# Shaping an antibody interface against archaeal Rpo11

The target is the archaeal DNA-directed RNA polymerase subunit Rpo11.

Target sequence: MEVTVVNKTKNELEFEIHGASETLLGPLMNHTLANSNVEYASYYMGHIVLDNPKFYVRTKKGTPKASVLKAVEKIIADIKVTSKAISK

Starting antibody Fv, with each chain numbered sequentially: VH: QVQLVQSGAEVKKPGSSVKVSCKASGGIFRYYDIHWVRQAPGQGLEWMGIILIVFRIIYYNQRFKGRVTITADESTSTAYMELSSLRSEDTAVYYCARSQQGRGRTGELDVWGQGTLVTVSS VL: DIVMTQTPLSLSVTPGQPASISCRSSQSVVNSFGQKFFHWYLQKPGQSPQLLIYEASNRASGVPDRFSGSGSGTDFTLKISRVEAEDVGVYYCMQNLYNLGTFGQGTKLEIK

The two are predicted to dock like this:
């Protein structure tokens, strides 16, 4: 899974996530949108072979990168909770 | 209070083109996905295509591929649908409608334009 | 293409009686998250369509609670608990999975 930046400004970040699916992009968007510093976030799937999925985020405060990384941390935390519950 | 206001009715000859405008107000246009939907007299709704303005990506109903061109102009908050090589069967009311997927929504058409009657007659 | 099939295509109901409209998609319109890319619209006579139910079961703003939606996967239902005169019009189901939309044929609701 590789990330390619398509566009970046002070308040915007658009990037492709090579090999990503809705299983990742949905939670990523939801956790990004839950951050009060985020104005808007969306993702685009496409043809699974011909296109790479895209993610867009714009922030009111702070950097878009920070908002996305915080959402990633939340996803990791959710996975760890699930992993612990199954291992019992 | 998002509103979509469409251009007026048009009468066209077969073989010509029509370009319908859809001007948005009351929100941030670049975050909209704009759909085009038509309805022939006495018929149901037919989805024509969508533009995802943020991503600059357009999908067309394959039935219309090659005849429909969808565009958007962010500076005027206006989307456009152009239908070429008009036939009498293209006589219909053409609607624009908005969706937003980036707020945890699944792209419902929550705001509709008033419709634009396009009549194709010889 | 995902085909949306509505039944019935026409419905005549005595005021105060319930009504039910079914919509079947040729493929699941639910993504791997459980999000339902399925919506209901009402077109009253002489008007633009309006959103009635989004994501299968959520009423749009201003829609009376006598309207309810249910379903998942390929089978969806719109119910009106007590039909009123203002409910007359054509009801459309719609799916938009992967940004490709399809409407059902419509169900015309009339008052007996």
């Amino acid at each position: 899974m590789e990330v390619t930046v398509v566009n970046k400004t002070k308040n915007e970040l658009e990037f492709e996530i090579h090999g990503a699916s809705e299983t990742l992009l949905g939670p990523l968007m939801n956790h990004t949108l839950a951050n009060s510093n985020v104005e808007y976030a969306s993702y685009y799937m496409g043809h699974i072979v011909l296109d790479n999925p895209k993610f867009y985020v714009r922030t009111k405060k702070g950097t878009p990168k920070a908002s996305v990384l915080k959402a990633v941390e939340k996803i990791i935390a959710d996975i760890k909770v699930t992993s612990k519950a199954i291992s019992k | 209070q998002v509103q979509l206001v469409q251009s007026g009715a048009e009468v066209k000859k077969p073989g010509s083109s029509v370009k319908v405008s859809c001007k948005a107000s009351g929100g941030i246009f670049r975050y909209y996905d704009i759909h085009w939907v038509r309805q022939a007299p006495g018929q149901g709704l037919e989805w024509m295509g969508i533009i995802l303005i943020v991503f600059r990506i357009i999908y067309y109903n394959q039935r219309f591929k090659g005849r429909v061109t969808i565009t958007a102009d962010e500076s005027t908050s206006t989307a456009y649908m152009e239908l070429s090589s008009l036939r009498s069967e293209d006589t219909a009311v053409y609607y624009c409608a908005r969706s937003q997927q980036g707020r945890g929504r699944t792209g419902e058409l929550d705001v509709w334009g008033q419709g634009t009657l396009v009549t194709v007659s010889s | 293409d995902i085909v949306m099939t509505q039944t019935p295509l026409s419905l005549s109901v005595t005021p105060g009686q319930p009504a039910s409209i079914s919509c079947r998609s040729s493929q699941s319109v639910v993504n791997s998250f459980g999000q339902k890319f399925f919506h209901w619209y009402l077109q009253k006579p002489g008007q633009s369509p309006q959103l009635l139910i989004y994501e299968a079961s959520n009423r749009a703003s201003g829609v009376p609670d006598r309207f309810s939606g249910s379903g998942s996967g390929t089978d969806f239902t719109l119910k009106i608990s007590r039909v009123e005169a203002e409910d007359v019009g054509v009801y459309y189901c719609m799916q938009n999975l992967y940004n490709l939309g399809t409407f059902g044929q419509g169900t015309k609701l009339e008052i007996k």

Every structure here, and the effect of every replacement, comes from computational prediction rather than measurement.

## Heavy-chain loops and the target's strands

The first step, heavy-chain Y31N, is predicted to be strongly deleterious relative to the starting design, which serves as the parent. In the parent, this CDR-H1 tyrosine lies against target E39 and Y40, with a hydrogen bond to E39 and a backbone hydrogen bond to Y40. With asparagine, the model cannot place the antibody reliably. Asparagine can still form hydrogen bonds, so the missing ingredient is probably the reach and broad surface of the ring. The tyrosine stays.

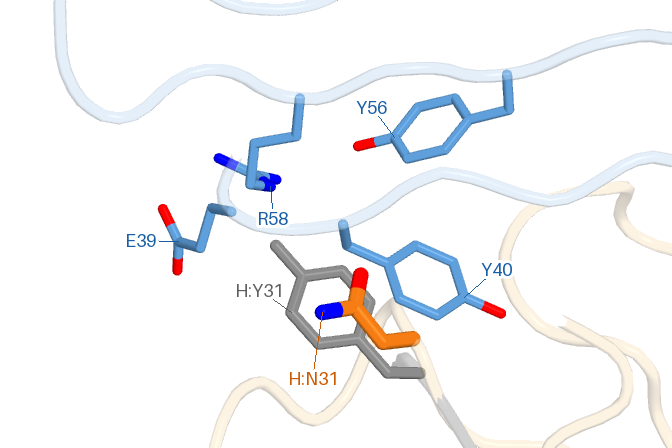
Heavy-chain Y31N beside target E39, Y40, Y56 and R58, with the old side chain in gray, the new one in orange and target residues in blue. Dashes in these pictures mark polar contacts in a single prediction; only those that persist from model to model count as bonds in the text.

Next, heavy-chain T106G in CDR-H3 is expected to help. Neither residue makes a lasting contact with the target, but elsewhere light-chain S32 gains a hydrogen bond to target E22, and light-chain Y98 settles against the same glutamate. Glycine allows backbone shapes that threonine resists, so it may let neighboring loops seat better. This variant becomes the parent.

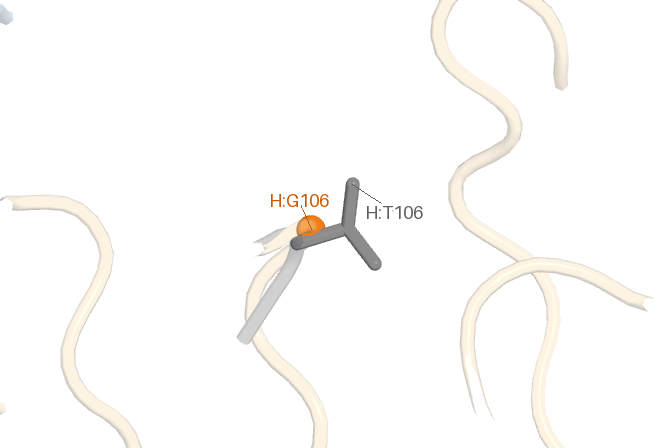
Heavy-chain T106G, with no target residue near enough to be drawn.

Combining heavy-chain R56S, G102L and R103I makes the modelled interaction much weaker. In the parent, heavy-chain R56 forms a salt bridge with target E14, heavy-chain G102 makes a backbone hydrogen bond to target Y40, and heavy-chain R103 grazes target L33, E39 and A41. The variant has no dependable docked arrangement and is dropped. Losing the charge pair or crowding the glycine's site could be responsible, but the replacements cannot be judged separately.

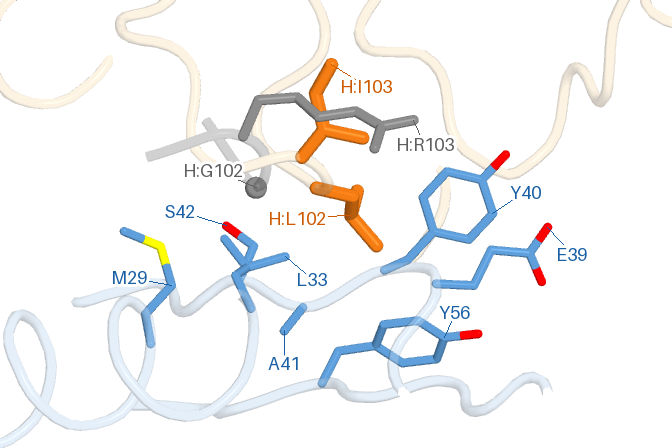
Heavy-chain G102L and R103I, with target residues including L33, E39, Y40 and A41.

Heavy-chain R56N, made alone, underperforms the parent in silico. The arginine in CDR-H2 reaches target E14, whereas the shorter, uncharged asparagine finds no steady partner. The hydrogen bond from light-chain S32 to target E22 also disappears, although heavy-chain F55 gains contact with target E14. The salt bridge seems worth having even with the positive target K54 nearby, and arginine is retained.

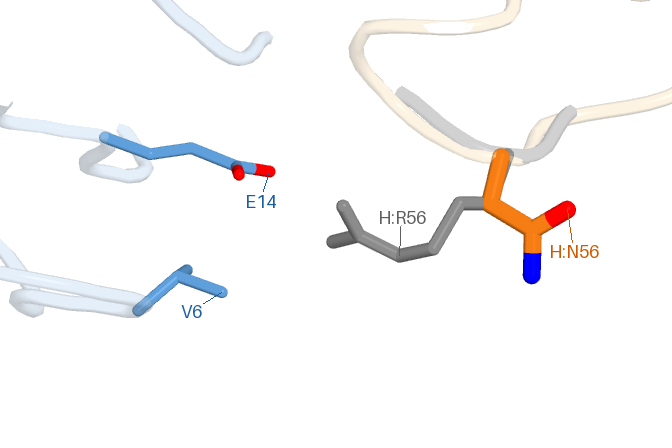
Heavy-chain R56N near target V6 and E14.

Heavy-chain Q101M is predicted to be neutral. The CDR-H3 glutamine brushes target M29, Y40, S42 and Y43, while methionine keeps only a light touch on M29. Nearby, heavy-chain R103 comes to rest against target Y40. A hydrophobic side chain generally pays off when it is buried, and here it seems to bury little. The parent is unchanged.

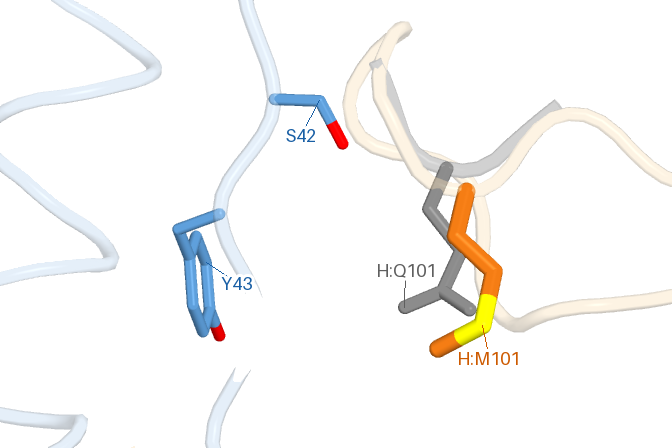
Heavy-chain Q101M alongside target S42 and Y43.

With heavy-chain Y59I, the antibody is more likely to bind, by the model. The CDR-H2 tyrosine both leans on target Y44 and hydrogen-bonds to it. Isoleucine keeps only the packing, while light-chain N31 gains a hydrogen bond to target E22. A compact nonpolar group may fit this ring better, and a hydrogen bond can be worth little when water could satisfy both partners. The replacement is carried forward.

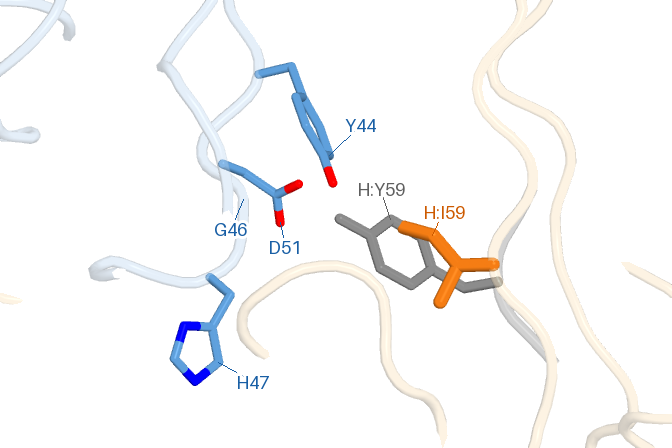
Heavy-chain Y59I with target Y44, G46, H47 and D51.

## Light-chain CDR-L1 and its surroundings

Light-chain F38L leaves the modelled interaction about as strong as in the new parent. Neither side chain engages the target consistently, so the position appears to tolerate a smaller hydrophobic residue. The replacement is not adopted at this step.

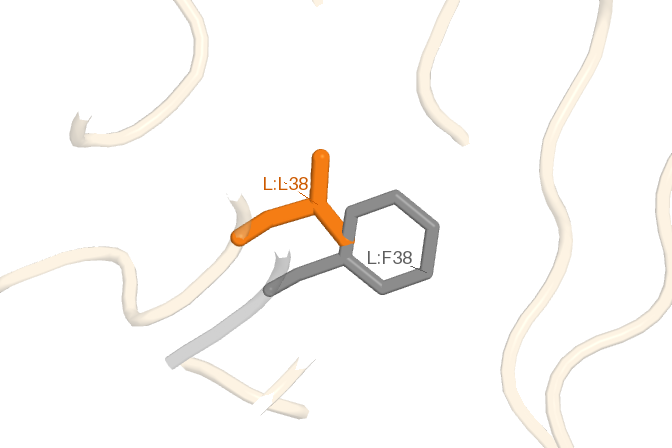
Light-chain F38L, with no target residue within drawing range.

The next step joins heavy-chain L52V with light-chain S32L and F33Y, and it performs about as well as the parent in silico. Light-chain S32 only skims target E22 and T23 in this parent, whereas leucine presses against E22 and makes a backbone hydrogen bond to it. Light-chain F33 covers target P27, and tyrosine extends that coverage to target E22 and G26. Heavy-chain F55 and light-chain Y98 also gain contact with target E14 and M45, respectively.

Against these gains, shortening heavy-chain L52 removes its contact with target Y44, heavy-chain Y31 stops packing against target E39, and light-chain N31 loses its hydrogen bond to target E22. Gains and losses may simply cancel, and the parent stands.

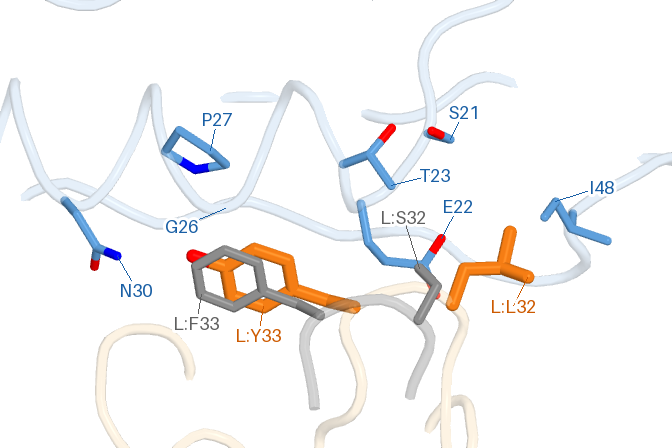
Light-chain F33Y and S32L, with target residues including E22, T23, G26 and P27.

## Around target Y56, E39 and M29

Heavy-chain V54H is expected to hurt badly. The CDR-H2 valine sits against target Y56, and histidine keeps that contact while adding a hydrogen bond to target S42. Heavy-chain Y31 also gains contacts with target R58, as does heavy-chain F55 with target E14. These contacts do not explain the decline. One possibility is that a larger, polar ring is costly in a space suited to valine. The variant is set aside.

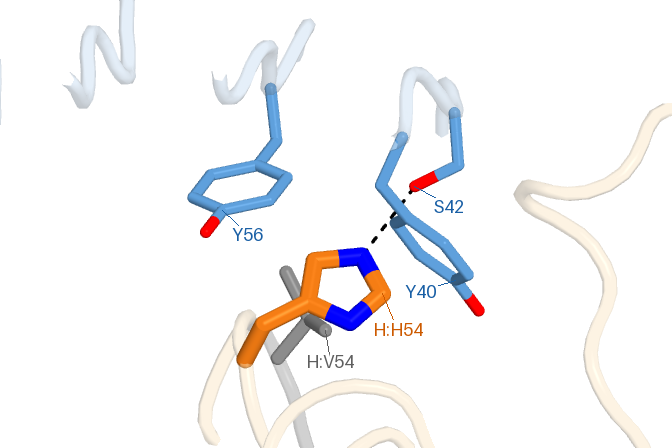
Heavy-chain V54H among target Y40, S42 and Y56.

Heavy-chain I28T makes no appreciable difference to predicted binding. This CDR-H1 isoleucine has only glancing contact with target E39, and threonine has none that persists. The position seems too peripheral to matter much, and the parent keeps isoleucine.

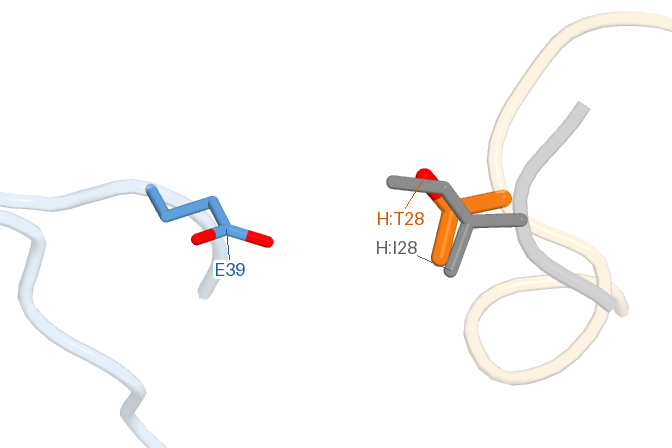
Heavy-chain I28T next to target E39.

Together, heavy-chain D33N, heavy-chain Q101M and light-chain F38L are predicted to be beneficial. Methionine now packs against target M29, a helix residue that the glutamine only brushes. Neither of the other positions has a stable target contact before or after. Elsewhere, light-chain Y98 gains contact with target M45, and light-chain N31 gives up its hydrogen bond to target E22.

Heavy-chain Q101M and light-chain F38L each look neutral alone, which makes it tempting to credit the charge removed by heavy-chain D33N. That replacement is not tested by itself, however, and the benefit may depend on the combination. All three enter the parent.

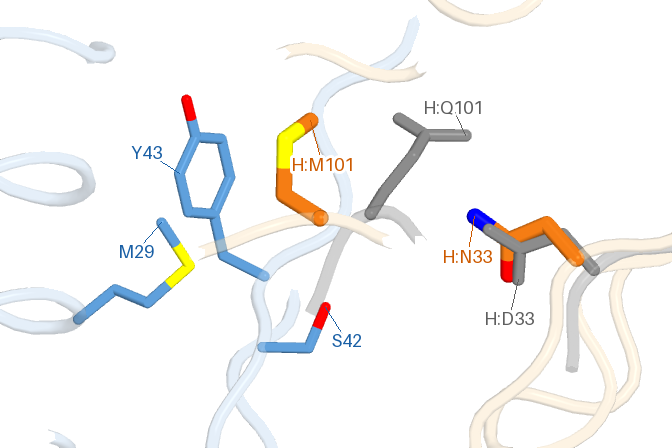
Heavy-chain Q101M and D33N with target M29, S42 and Y43.

## Around target Y43, Y44 and Y56

After heavy-chain I57W, the design is far less likely to bind, by the model. The CDR-H2 isoleucine rests on target Y44, and the tryptophan variant yields no trustworthy complex. Heavy-chain L52 and F55 also gather around that tyrosine, so there may be too little room for a bulky double ring. Isoleucine remains.

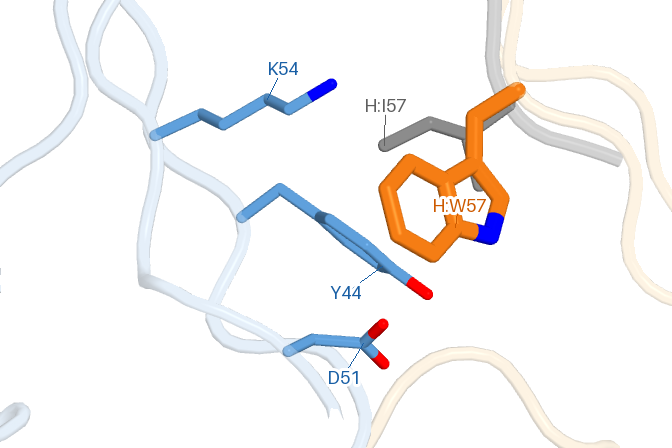
Heavy-chain I57W near target Y44, D51 and K54.

Heavy-chain V54A sharply weakens the modelled interaction. Alanine loses valine's packing against target Y56 and merely grazes target E14. Heavy-chain M101 shifts from target M29 to target Y40 and S42, and the hydrogen bond to target E22 passes from light-chain S32 to light-chain N31. Since both alanine and histidine fare poorly, the site seems to need something close to valine's size and shape, and valine is kept.

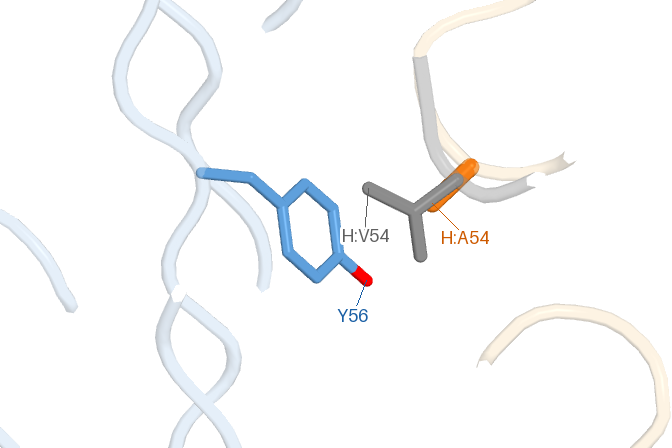
Heavy-chain V54A beside target Y56.

A step combining heavy-chain I57T, the heavy-chain reversion M101Q and light-chain Q35R underperforms in silico. Threonine preserves the contact with target Y44. Glutamine trades methionine's packing against target M29 for faint contacts, and arginine loses the hydrogen bond that light-chain Q35 makes to target Y43. Light-chain F33 gains contact with target T23, but light-chain S32 loses its bond to target E22 and light-chain Y98 leaves target M45. Any of these losses could contribute, and none of the replacements is kept.

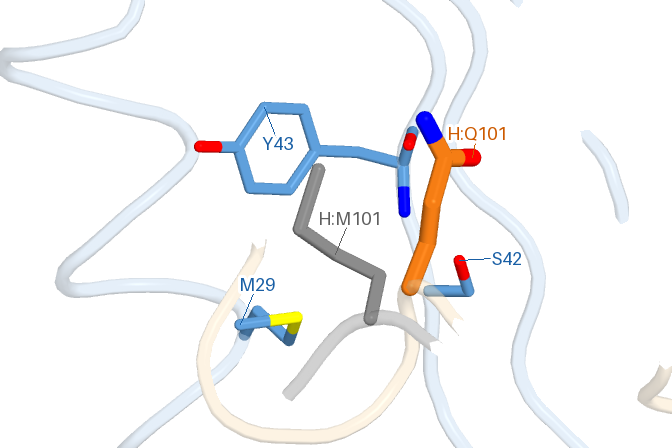
Heavy-chain M101Q with target M29, S42 and Y43.

Light-chain N99I in CDR-L3 is predicted to be deleterious. Asparagine lightly touches target Y44 and M45, while isoleucine packs more fully against Y44. However, light-chain N31 loses its packing against target E22, light-chain S32 its hydrogen bond to that residue, and light-chain Y98 its contact with target M45. The local gain may come at the price of displacing the light chain's other contacts. The parent is retained.

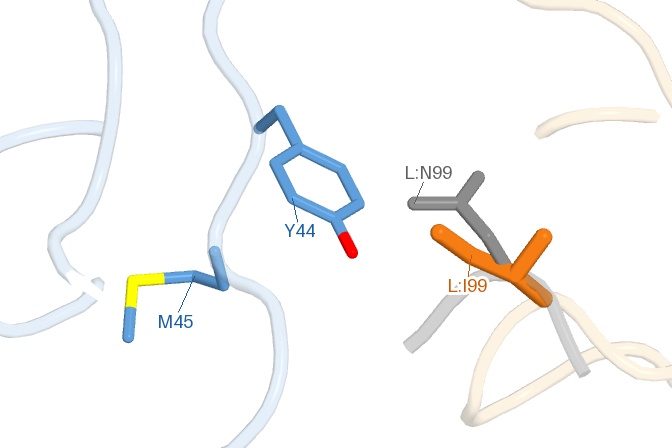
Light-chain N99I alongside target Y44 and M45.

## Across heavy-chain CDR-H1 and CDR-H2

Heavy-chain R30N, Y31N and L52D together are expected to hurt greatly. In the parent, the arginine forms a salt bridge with target E12, the tyrosine holds target E39 and Y40, and the leucine lies against target Y44. The model finds no convincing placement for the variant, which is discarded. Heavy-chain Y31N is already very damaging alone in the first step, so this result says little about the other two replacements, although a charged aspartate is generally a poor substitute for a packed leucine.

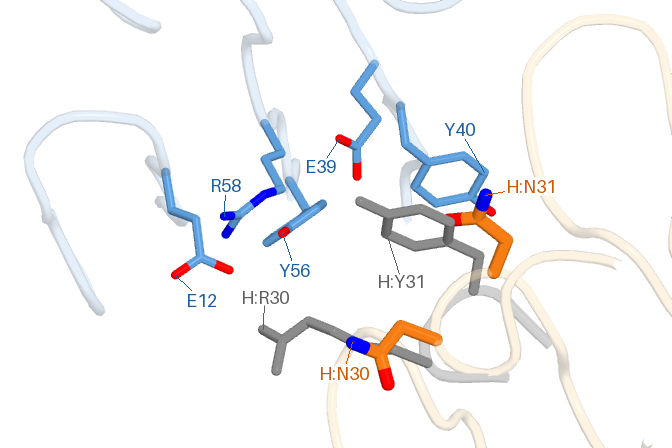
Heavy-chain Y31N and R30N, overlaid on the parent's pose, with target E12, E39, Y40, Y56 and R58.

## The whole interface

The best design carries heavy-chain D33N, Y59I, Q101M and T106G, plus light-chain F38L. It far outperforms the starting antibody in silico, and its interface is predicted with confidence.

Final sequence: VH: QVQLVQSGAEVKKPGSSVKVSCKASGGIFRYYNIHWVRQAPGQGLEWMGIILIVFRIIIYNQRFKGRVTITADESTSTAYMELSSLRSEDTAVYYCARSQMGRGRGGELDVWGQGTLVTVSS VL: DIVMTQTPLSLSVTPGQPASISCRSSQSVVNSFGQKFLHWYLQKPGQSPQLLIYEASNRASGVPDRFSGSGSGTDFTLKISRVEAEDVGVYYCMQNLYNLGTFGQGTKLEIK

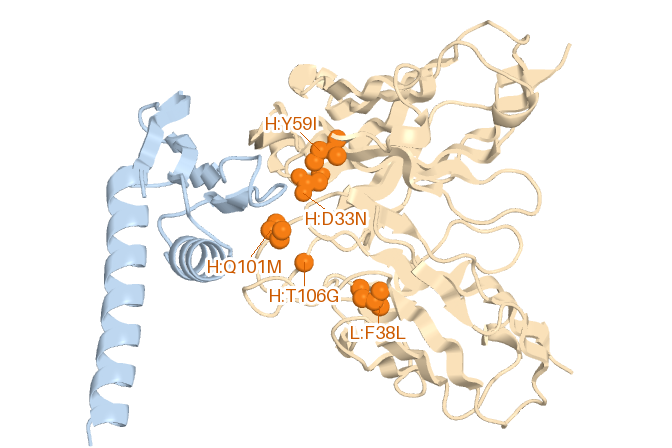
The final complex, with the target in pale blue, the antibody in pale orange and the side chains that differ from the start as orange spheres.

On Rpo11's strands, the predictions favor aromatic and closely fitted nonpolar side chains. Heavy-chain Y31 covers target E39 and Y40, while heavy-chain F55, never replaced here, spans target S42 to Y44 and K54 to Y56. Medium-sized aliphatic residues complete the patch, with heavy-chain V54 on target Y56 and heavy-chain L52 and I57 on target Y44. Positive charges suit the nearby glutamates: heavy-chain R56 pairs with target E14, and heavy-chain R30 with target E12, though only the former is tested alone.

Over the rest of the site, the favored design places heavy-chain M101 against target M29 and surrounds target E22 with light-chain N31, S32, F33 and Y98. The aromatic light-chain F33 also covers target G26 and P27, light-chain Y98 reaches target M45 and G46, and the polar light-chain Q35 hydrogen-bonds to target Y43. The predictions also prefer glycine at heavy-chain 106 and isoleucine at heavy-chain 59, although neither is among the final design's main contacts.

The replacements to avoid, by the model, are asparagine at heavy-chain 31 or 56, alanine or histidine at heavy-chain 54, tryptophan at heavy-chain 57 and isoleucine at light-chain 99. Overall, the predictions favor a binder that fits snugly around the target's tyrosines while keeping its light chain seated at target E22.